# A minibinder against ribosomal protein uL18, mutant by mutant

Our target was large ribosomal subunit protein uL18 from Xanthomonas oryzae pv. oryzae: MSINKNIARLRRAKSTRSHIRDLGVARLSVLRTGQHLYAQVFTADGSKVIAAANTLQADVKDGLKNGKNSDAAVKVGKLIAERAKAAGIEKVAFDRSGYRYHGRIKALADAAREGGLQF

Our starting design was a minibinder of 77 residues: ELKFKIIPSESFDDGTLFVSRYEEDEDFLTLFAYLETKDGKTYPAVAFAYPKEHKEVEFLAQDKNGNEKKAKVIKLN

Structure prediction before any mutation:
């Protein structure tokens, strides 16, 4: 049986697992600035965006009147779900980019799940 | 220090897209891209994170009016 578990073998296993993950599931990436929320769905390898939604877009701005930050996040979440599904994507890996899962980030994620994205 | 070039697919208000700053962790690069229009004003275009092993990434950014357009970022080093 293996005499040792060298670092090279473990790194190949991690690389193989990473490659399989990249091929299997699109990625929903979210980022927050002081004024805006950004969501993009990438291909599984992360090299190409499939769909995007953010608070800069006119579709998100329409209907926001005295809206709270959570209302904008909900609208972005629903919109990214619609656009990803229109592109044939239902299952994603959620990358909250180091943000805590509450507030605007949670509101966006909850709305995306309600819109049909699975994560 | 990393350097980036952004190649837009079409005009962004006759302005220039640029990476204003980036954050790097073990696996990901997070880019913050802005649009500078010819009158010198700047607008946030997009912020996103992607796996840092990729030298090139296609993304979607907004012009000053929020219209979504494609661009590609290339890591030069």
């Amino acid at each position: 049986m293996s005499i040792n578990k060298n670092i090279a073998r473990l790194r190949r296993a991690k690389s193989t697992r990473s490659h399989i993950r990249d091929l299997g599931v699109a990625r929903l990436s979210v980022l927050r600035t002081g004024q805006h929320l950004y969501a993009q769905v990438f291909t599984a390898d992360g090299s190409k965006v499939i769909a995007a939604a953010n608070t800069l877009q006119a579709d998100v701005k329409d209907g926001l009147k005295n809206g709270k930050n959570s209302d904008a996040a909900v609208k972005v979440g629903k919109l990214i779900a619609e656009r990803a599904k229109a592109a044939g994507i239902e299952k994603v890996a959620f990358d909250r980019s180091g943000y805590r899962y509450h507030g605007r980030i949670k509101a966006l994620a909850d709305a995306a799940r309600e819109g049909g994205l699975q994560f | 220090e990393l350097k980036f070039k952004i190649i837009p697919s079409e005009s962004f208000d006759d302005g220039t897209l640029f990476v204003s700053r980036y954050e790097e962790d073990e696996d990901f690069l997070t880019l913050f891209a802005y649009l500078e229009t010819k009158d010198g004003k700047t607008y946030p275009a997009v912020a996103f994170a992607y796996p840092k092993e990729h030298k090139e990434v296609e993304f979607l950014a907004q012009d000053k009016n929020g219209n979504e357009k494609k661009a590609k970022v290339i890591k030069l080093n």

The site covered the target's β-sheet and adjoining loops. Binder strands 3 and 4 lay against target Leu31, Tyr38 and Phe42. Strand 5 paired with the backbone of target Ser47 and Val49, then ran past Ala52 toward Asn54 and Leu56. Every structure and binding effect here came from computation, not from measurement.

We compared each mutant with the current lead, initially the starting design.

## E58L

E58L was predicted to impair binding severely. In binder strand 5, Glu58 had made backbone hydrogen bonds with target Ser47 and Val49; with leucine, the binder could not be placed reliably. Leucine has the same backbone groups, so those bonds alone did not explain the loss. Glu58 stayed.

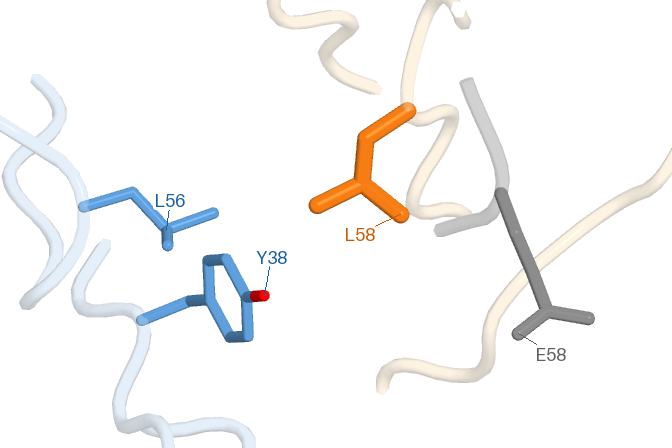
E58L with target Tyr38 and Leu56, showing the old side chain in gray, the new one in orange and target residues in blue. The close-ups each come from a single predicted structure, whose polar contacts are dashed; the text goes by what most predictions agree on, which may be fewer bonds.

## H54S

H54S was predicted to be tolerated, scoring about level with the lead, which stood. The binder's loop residue His54 had hydrogen-bonded to the backbone of target Asp45 and rested against Asp45 and Ser47. Serine only grazed Asp45. New contacts elsewhere, including a hydrogen bond from binder Asp27 to target Ser18, may have compensated.

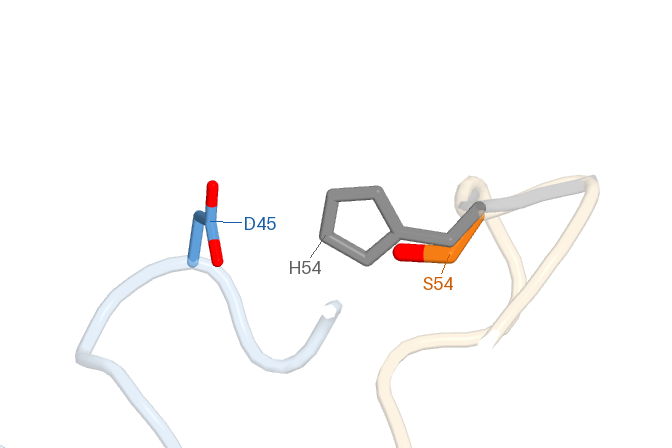
H54S beside target Asp45.

## F28Y, E53K, H54I and K70P

Together, F28Y, E53K, H54I and K70P brought a large predicted loss and were set aside. Of these binder positions, only His54 had engaged the target appreciably, and the mutant had no dependable binding mode. Proline lacks a backbone NH and may have disrupted strand 6, but we could not assign blame among four mutations.

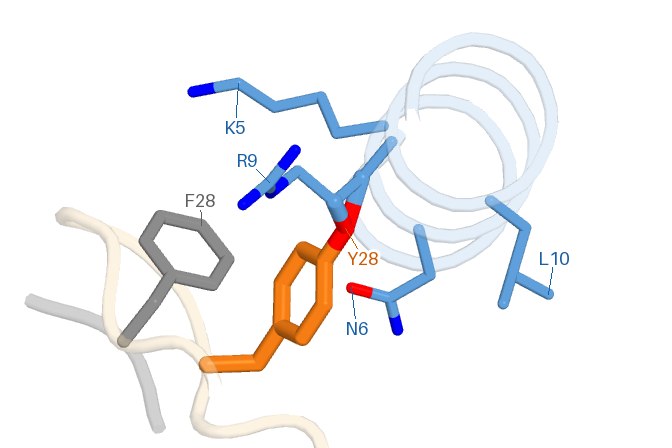
F28Y with target Lys5, Asn6, Arg9 and Leu10.

## Q62I

Q62I scored far below the current lead. Binder Gln62, in strand 5, had hydrogen-bonded to target Asn54 while leaning on Leu56, and no convincing complex emerged without it. Isoleucine is shorter and has no amide, so the position probably needed glutamine's reach or polarity.

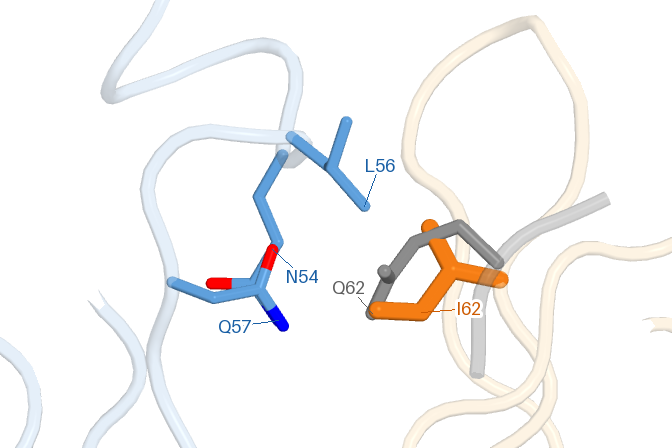
Q62I with target Asn54, Leu56 and Gln57.

## H54L

H54L left predicted binding essentially unchanged and was not adopted. Leucine kept the binder loop against target Ser47 but gave up the hydrogen bond to Asp45. Among other shifts, binder Asn65 and Gly66 gained backbone hydrogen bonds to target Gln57, while binder Glu68 lost its bond there. Like serine, leucine suggested that the histidine was dispensable.

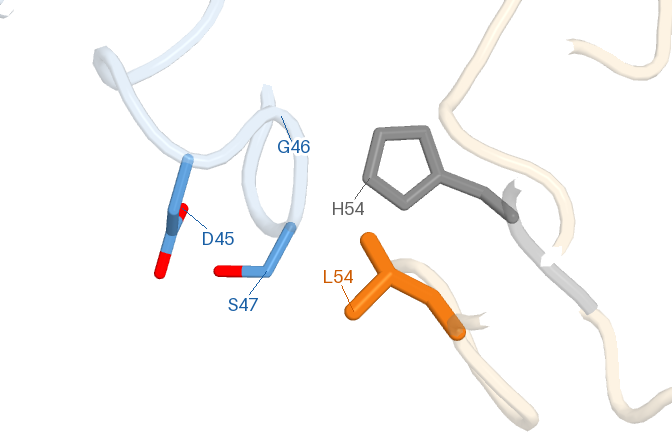
H54L beside target Asp45, Gly46 and Ser47.

## G66W

G66W was predicted to be highly damaging. Binder Gly66, in strand 6, had just brushed target Leu56 and Gln57, and tryptophan left the binder's placement uncertain. Perhaps the large ring did not fit, or the chain needed backbone angles that favor glycine. The lead kept Gly66.

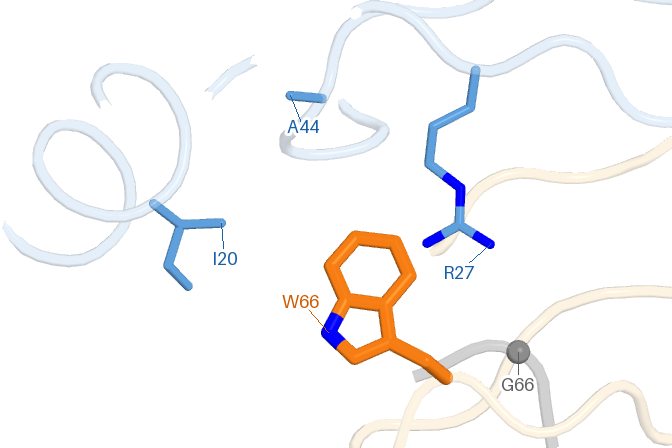
G66W with target Ile20, Arg27 and Ala44.

## A45Y

A45Y scored below the current lead. In binder strand 4, Ala45 had lightly touched target Tyr38 and Leu56. Tyr45 gained a backbone hydrogen bond to target Asn54, but binder Leu60 lost its contacts with target Gln40 and Val49, and binder Ala47 left target Leu31. The ring seemed to shift the interface at a cost that new packing elsewhere did not repay.

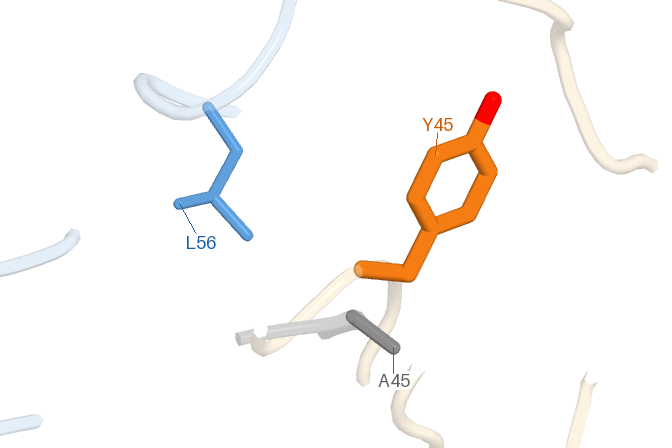
A45Y beside target Leu56.

## A45Y, H54S, E58Y and Q62L

Combining A45Y, H54S, E58Y and Q62L gave a large predicted loss, so the starting design remained the lead. No trustworthy arrangement of the two chains appeared. Binder positions 45, 58 and 62 had each been sensitive alone, and any of them could have contributed.

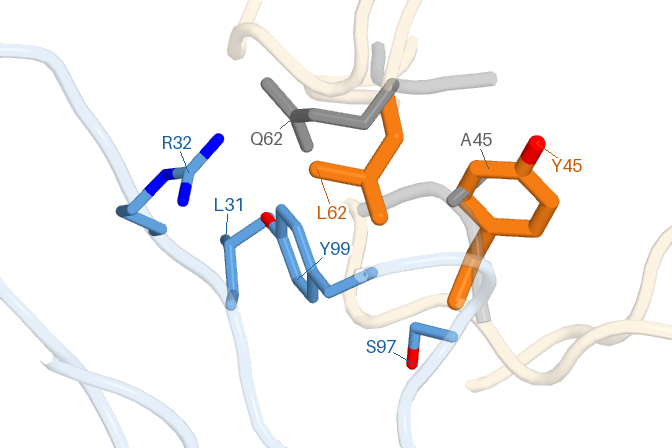
Q62L and A45Y with target Leu31, Arg32, Ser97 and Tyr99.

## E53K

E53K was predicted to improve binding, and this mutant became the current lead. Glu53, in a binder loop, had made no lasting target contact, and lysine only skimmed target Asp45. Why the gain? Swapping a negative charge for a positive one near an aspartate plausibly helped, even without a salt bridge.

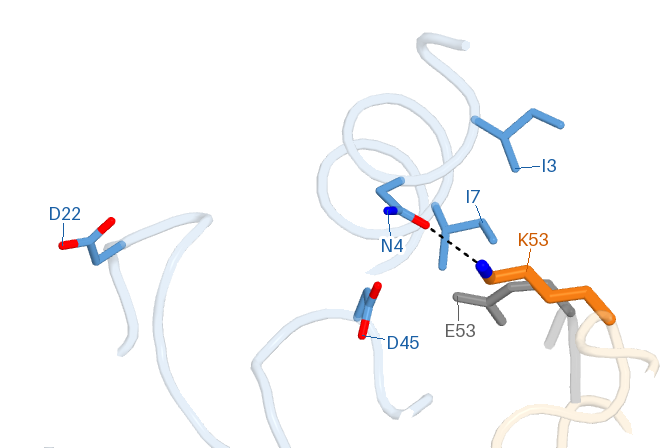
E53K with target Asp45, Asp22, Ile3, Asn4 and Ile7.

## F28Y

Added to E53K, F28Y was predicted to be advantageous and was carried forward. In binder strand 3, Phe28 had lain against target Arg27; tyrosine lay against Arg17 instead. Aromatic rings pair well with arginine, and the hydroxyl may have suited these polar surroundings. With both mutations now favored, suspicion for their earlier joint loss fell on the accompanying H54I or K70P.

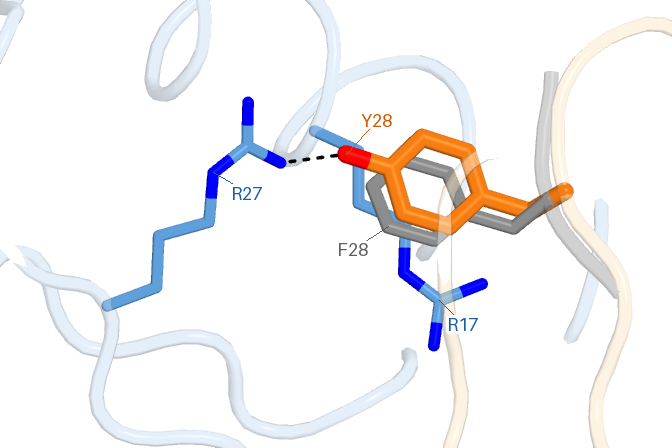
F28Y with target Arg17 and Arg27.

## A45I

A45I was predicted to impair binding and was not kept. Isoleucine made only glancing contacts with target Tyr38, Asn54 and Leu56, while its binder neighbor Pro44 lost its packing against Leu56. Two larger residues had now scored below alanine, suggesting limited room at this point in strand 4.

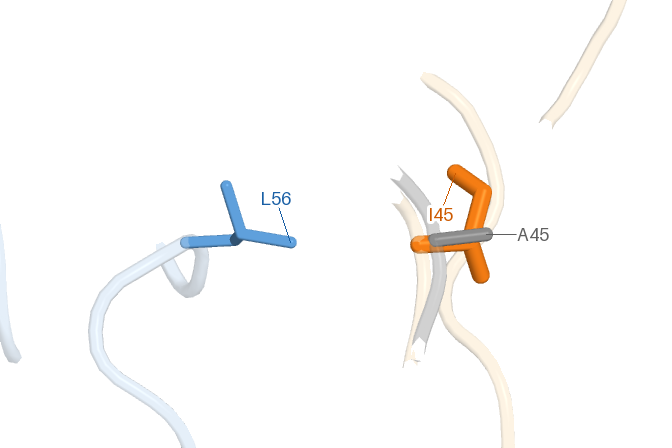
A45I beside target Leu56.

## E58L with E53K and F28Y in place

On the lead carrying E53K and F28Y, E58L again produced a large predicted loss. Binder Glu58 had both paired with the target backbone and packed against target Val49, whereas the leucine mutant found no well-defined position. The gains elsewhere did not rescue it.

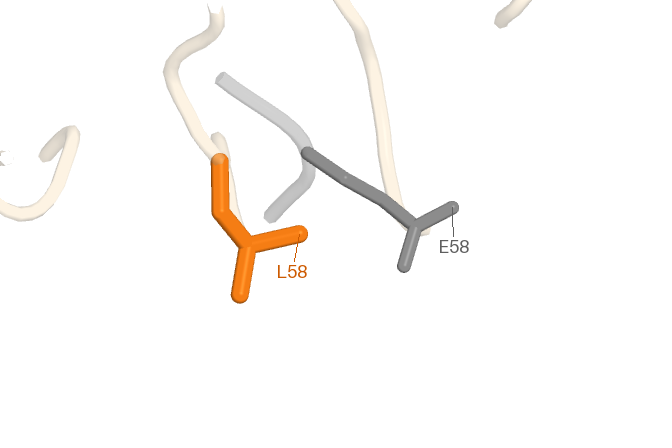
E58L, with no target residue near enough to draw.

## E68A

E68A was predicted to be damaging, and the lead stood. Binder Glu68, in strand 6, had hydrogen-bonded to target Gln57, which alanine scarcely reached. Binder Leu60 also lost contact with target Ala51. New contacts from binder Glu26 to target Ala8 and Arg11 apparently did not make up the difference.

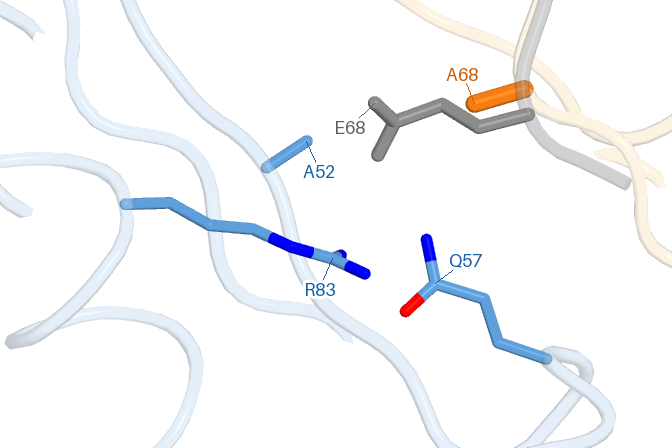
E68A with target Ala52, Gln57 and Arg83.

## E58Y

E58Y scored far below the current lead. The pairing of binder Glu58 with target Ser47 and Val49 gave way to an uncertain complex. Tyrosine and leucine both removed a negative charge near target Lys48, which offered a possible explanation, although no salt bridge had been seen there.

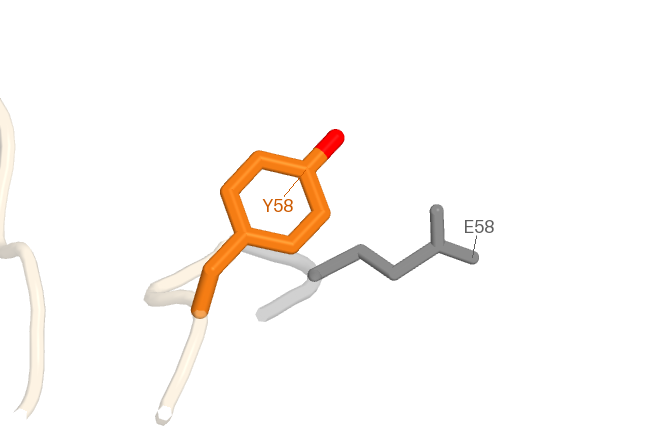
E58Y, with no target residue within drawing distance.

## V46E, F48L, A49L and E68Q

The mutant with V46E, F48L, A49L and E68Q was predicted to impair binding, though with some doubt, and was not adopted. In binder strand 4, Glu46 hydrogen-bonded to target Asn54 and Leu49 packed against target Ser29 and Leu31, both replacing faint contacts. Leu48, like the phenylalanine before it, met target Phe42. Binder position 68 switched its hydrogen bond from target Gln57 to the Ala52 backbone, and binder Val57 lost target Ser47. The added contacts thus brought no predicted gain, and no single cause was isolated.

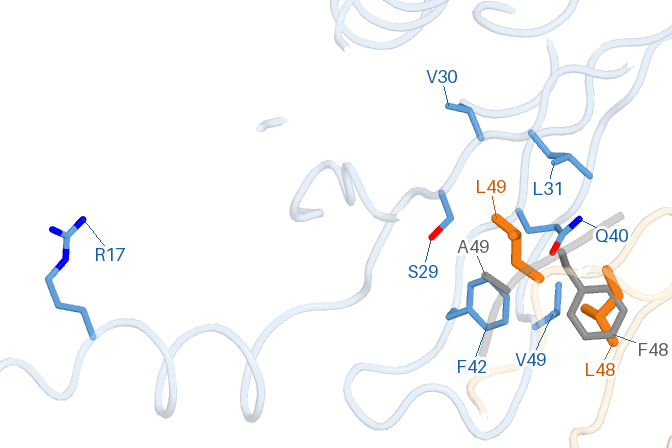
A49L and F48L with target residues including Ser29, Leu31, Gln40 and Phe42.

## A33I, V46E, A49L and E68Q

The mutant with A33I, V46E, A49L and E68Q scored above the current lead and replaced it. Where binder Val46 had hardly engaged the target, glutamate hydrogen-bonded to target Gln40 and Asn54, whose amides are natural partners for a carboxylate. Binder Gln68 rested on target Ala52 and bonded to its backbone. Binder Leu49 made only light contacts, and Ile33 in strand 3, like alanine, made no steady ones.

Compared with the previous mutant, this one kept Phe48 and added Ile33. Aromatic packing against target Phe42 or a better-filled binder core might explain the difference, but we could not separate the two.

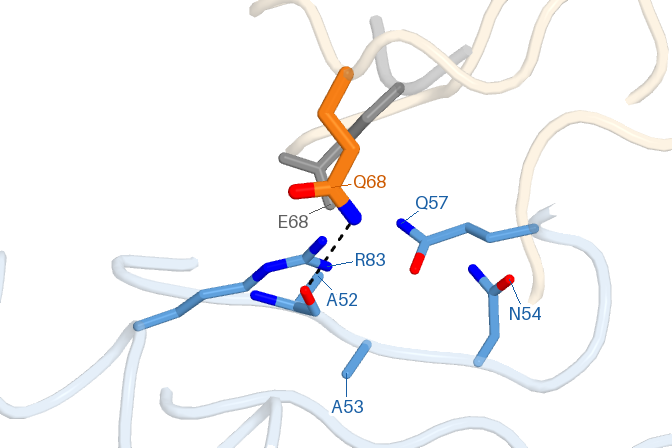
E68Q with target Ala52, Ala53, Asn54, Gln57 and Arg83.

## The final design and the target's preferences

That mutant was the best overall, scoring far above the start with a confidently modelled interface. It carried F28Y, A33I, V46E, A49L, E53K and E68Q: ELKFKIIPSESFDDGTLFVSRYEEDEDYLTLFIYLETKDGKTYPAEAFLYPKKHKEVEFLAQDKNGNQKKAKVIKLN

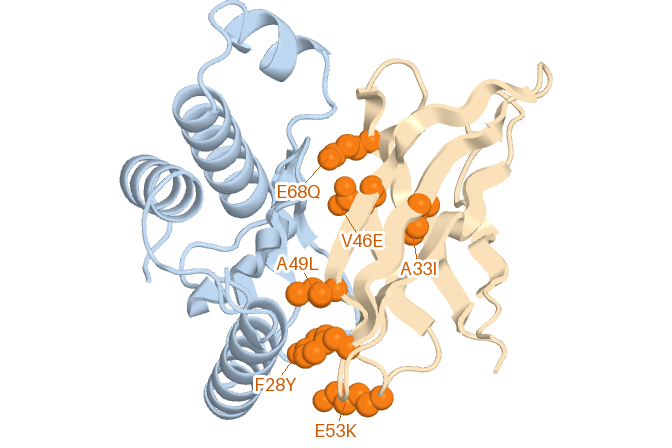
The final complex, with the target in pale blue, the binder in pale orange and the mutated side chains as orange spheres.

So what did this target want? The predictions favored a binder strand paired with target Ser47 and Val49, carrying glutamate at 58 and, at 62, a glutamine reaching target Asn54. Nonpolar packing accompanied it, with binder Ala47 on target Tyr38, binder Phe48 on target Phe42, and binder Leu60 on target Ala51 and Ala52.

Around that center, they favored tyrosine at binder position 28 against target Arg17, and lysine at 53, although it ended up near the like charge of target Arg21. Hydrogen-bonding side chains at 46 and 68, glutamate and glutamine, were favored only as part of a group. Position 54 accepted histidine, serine or leucine.

The predictions argued against hydrophobic replacements at binder positions 58 and 62, bulky residues in place of Ala45 or Gly66, and trimming position 68 to alanine.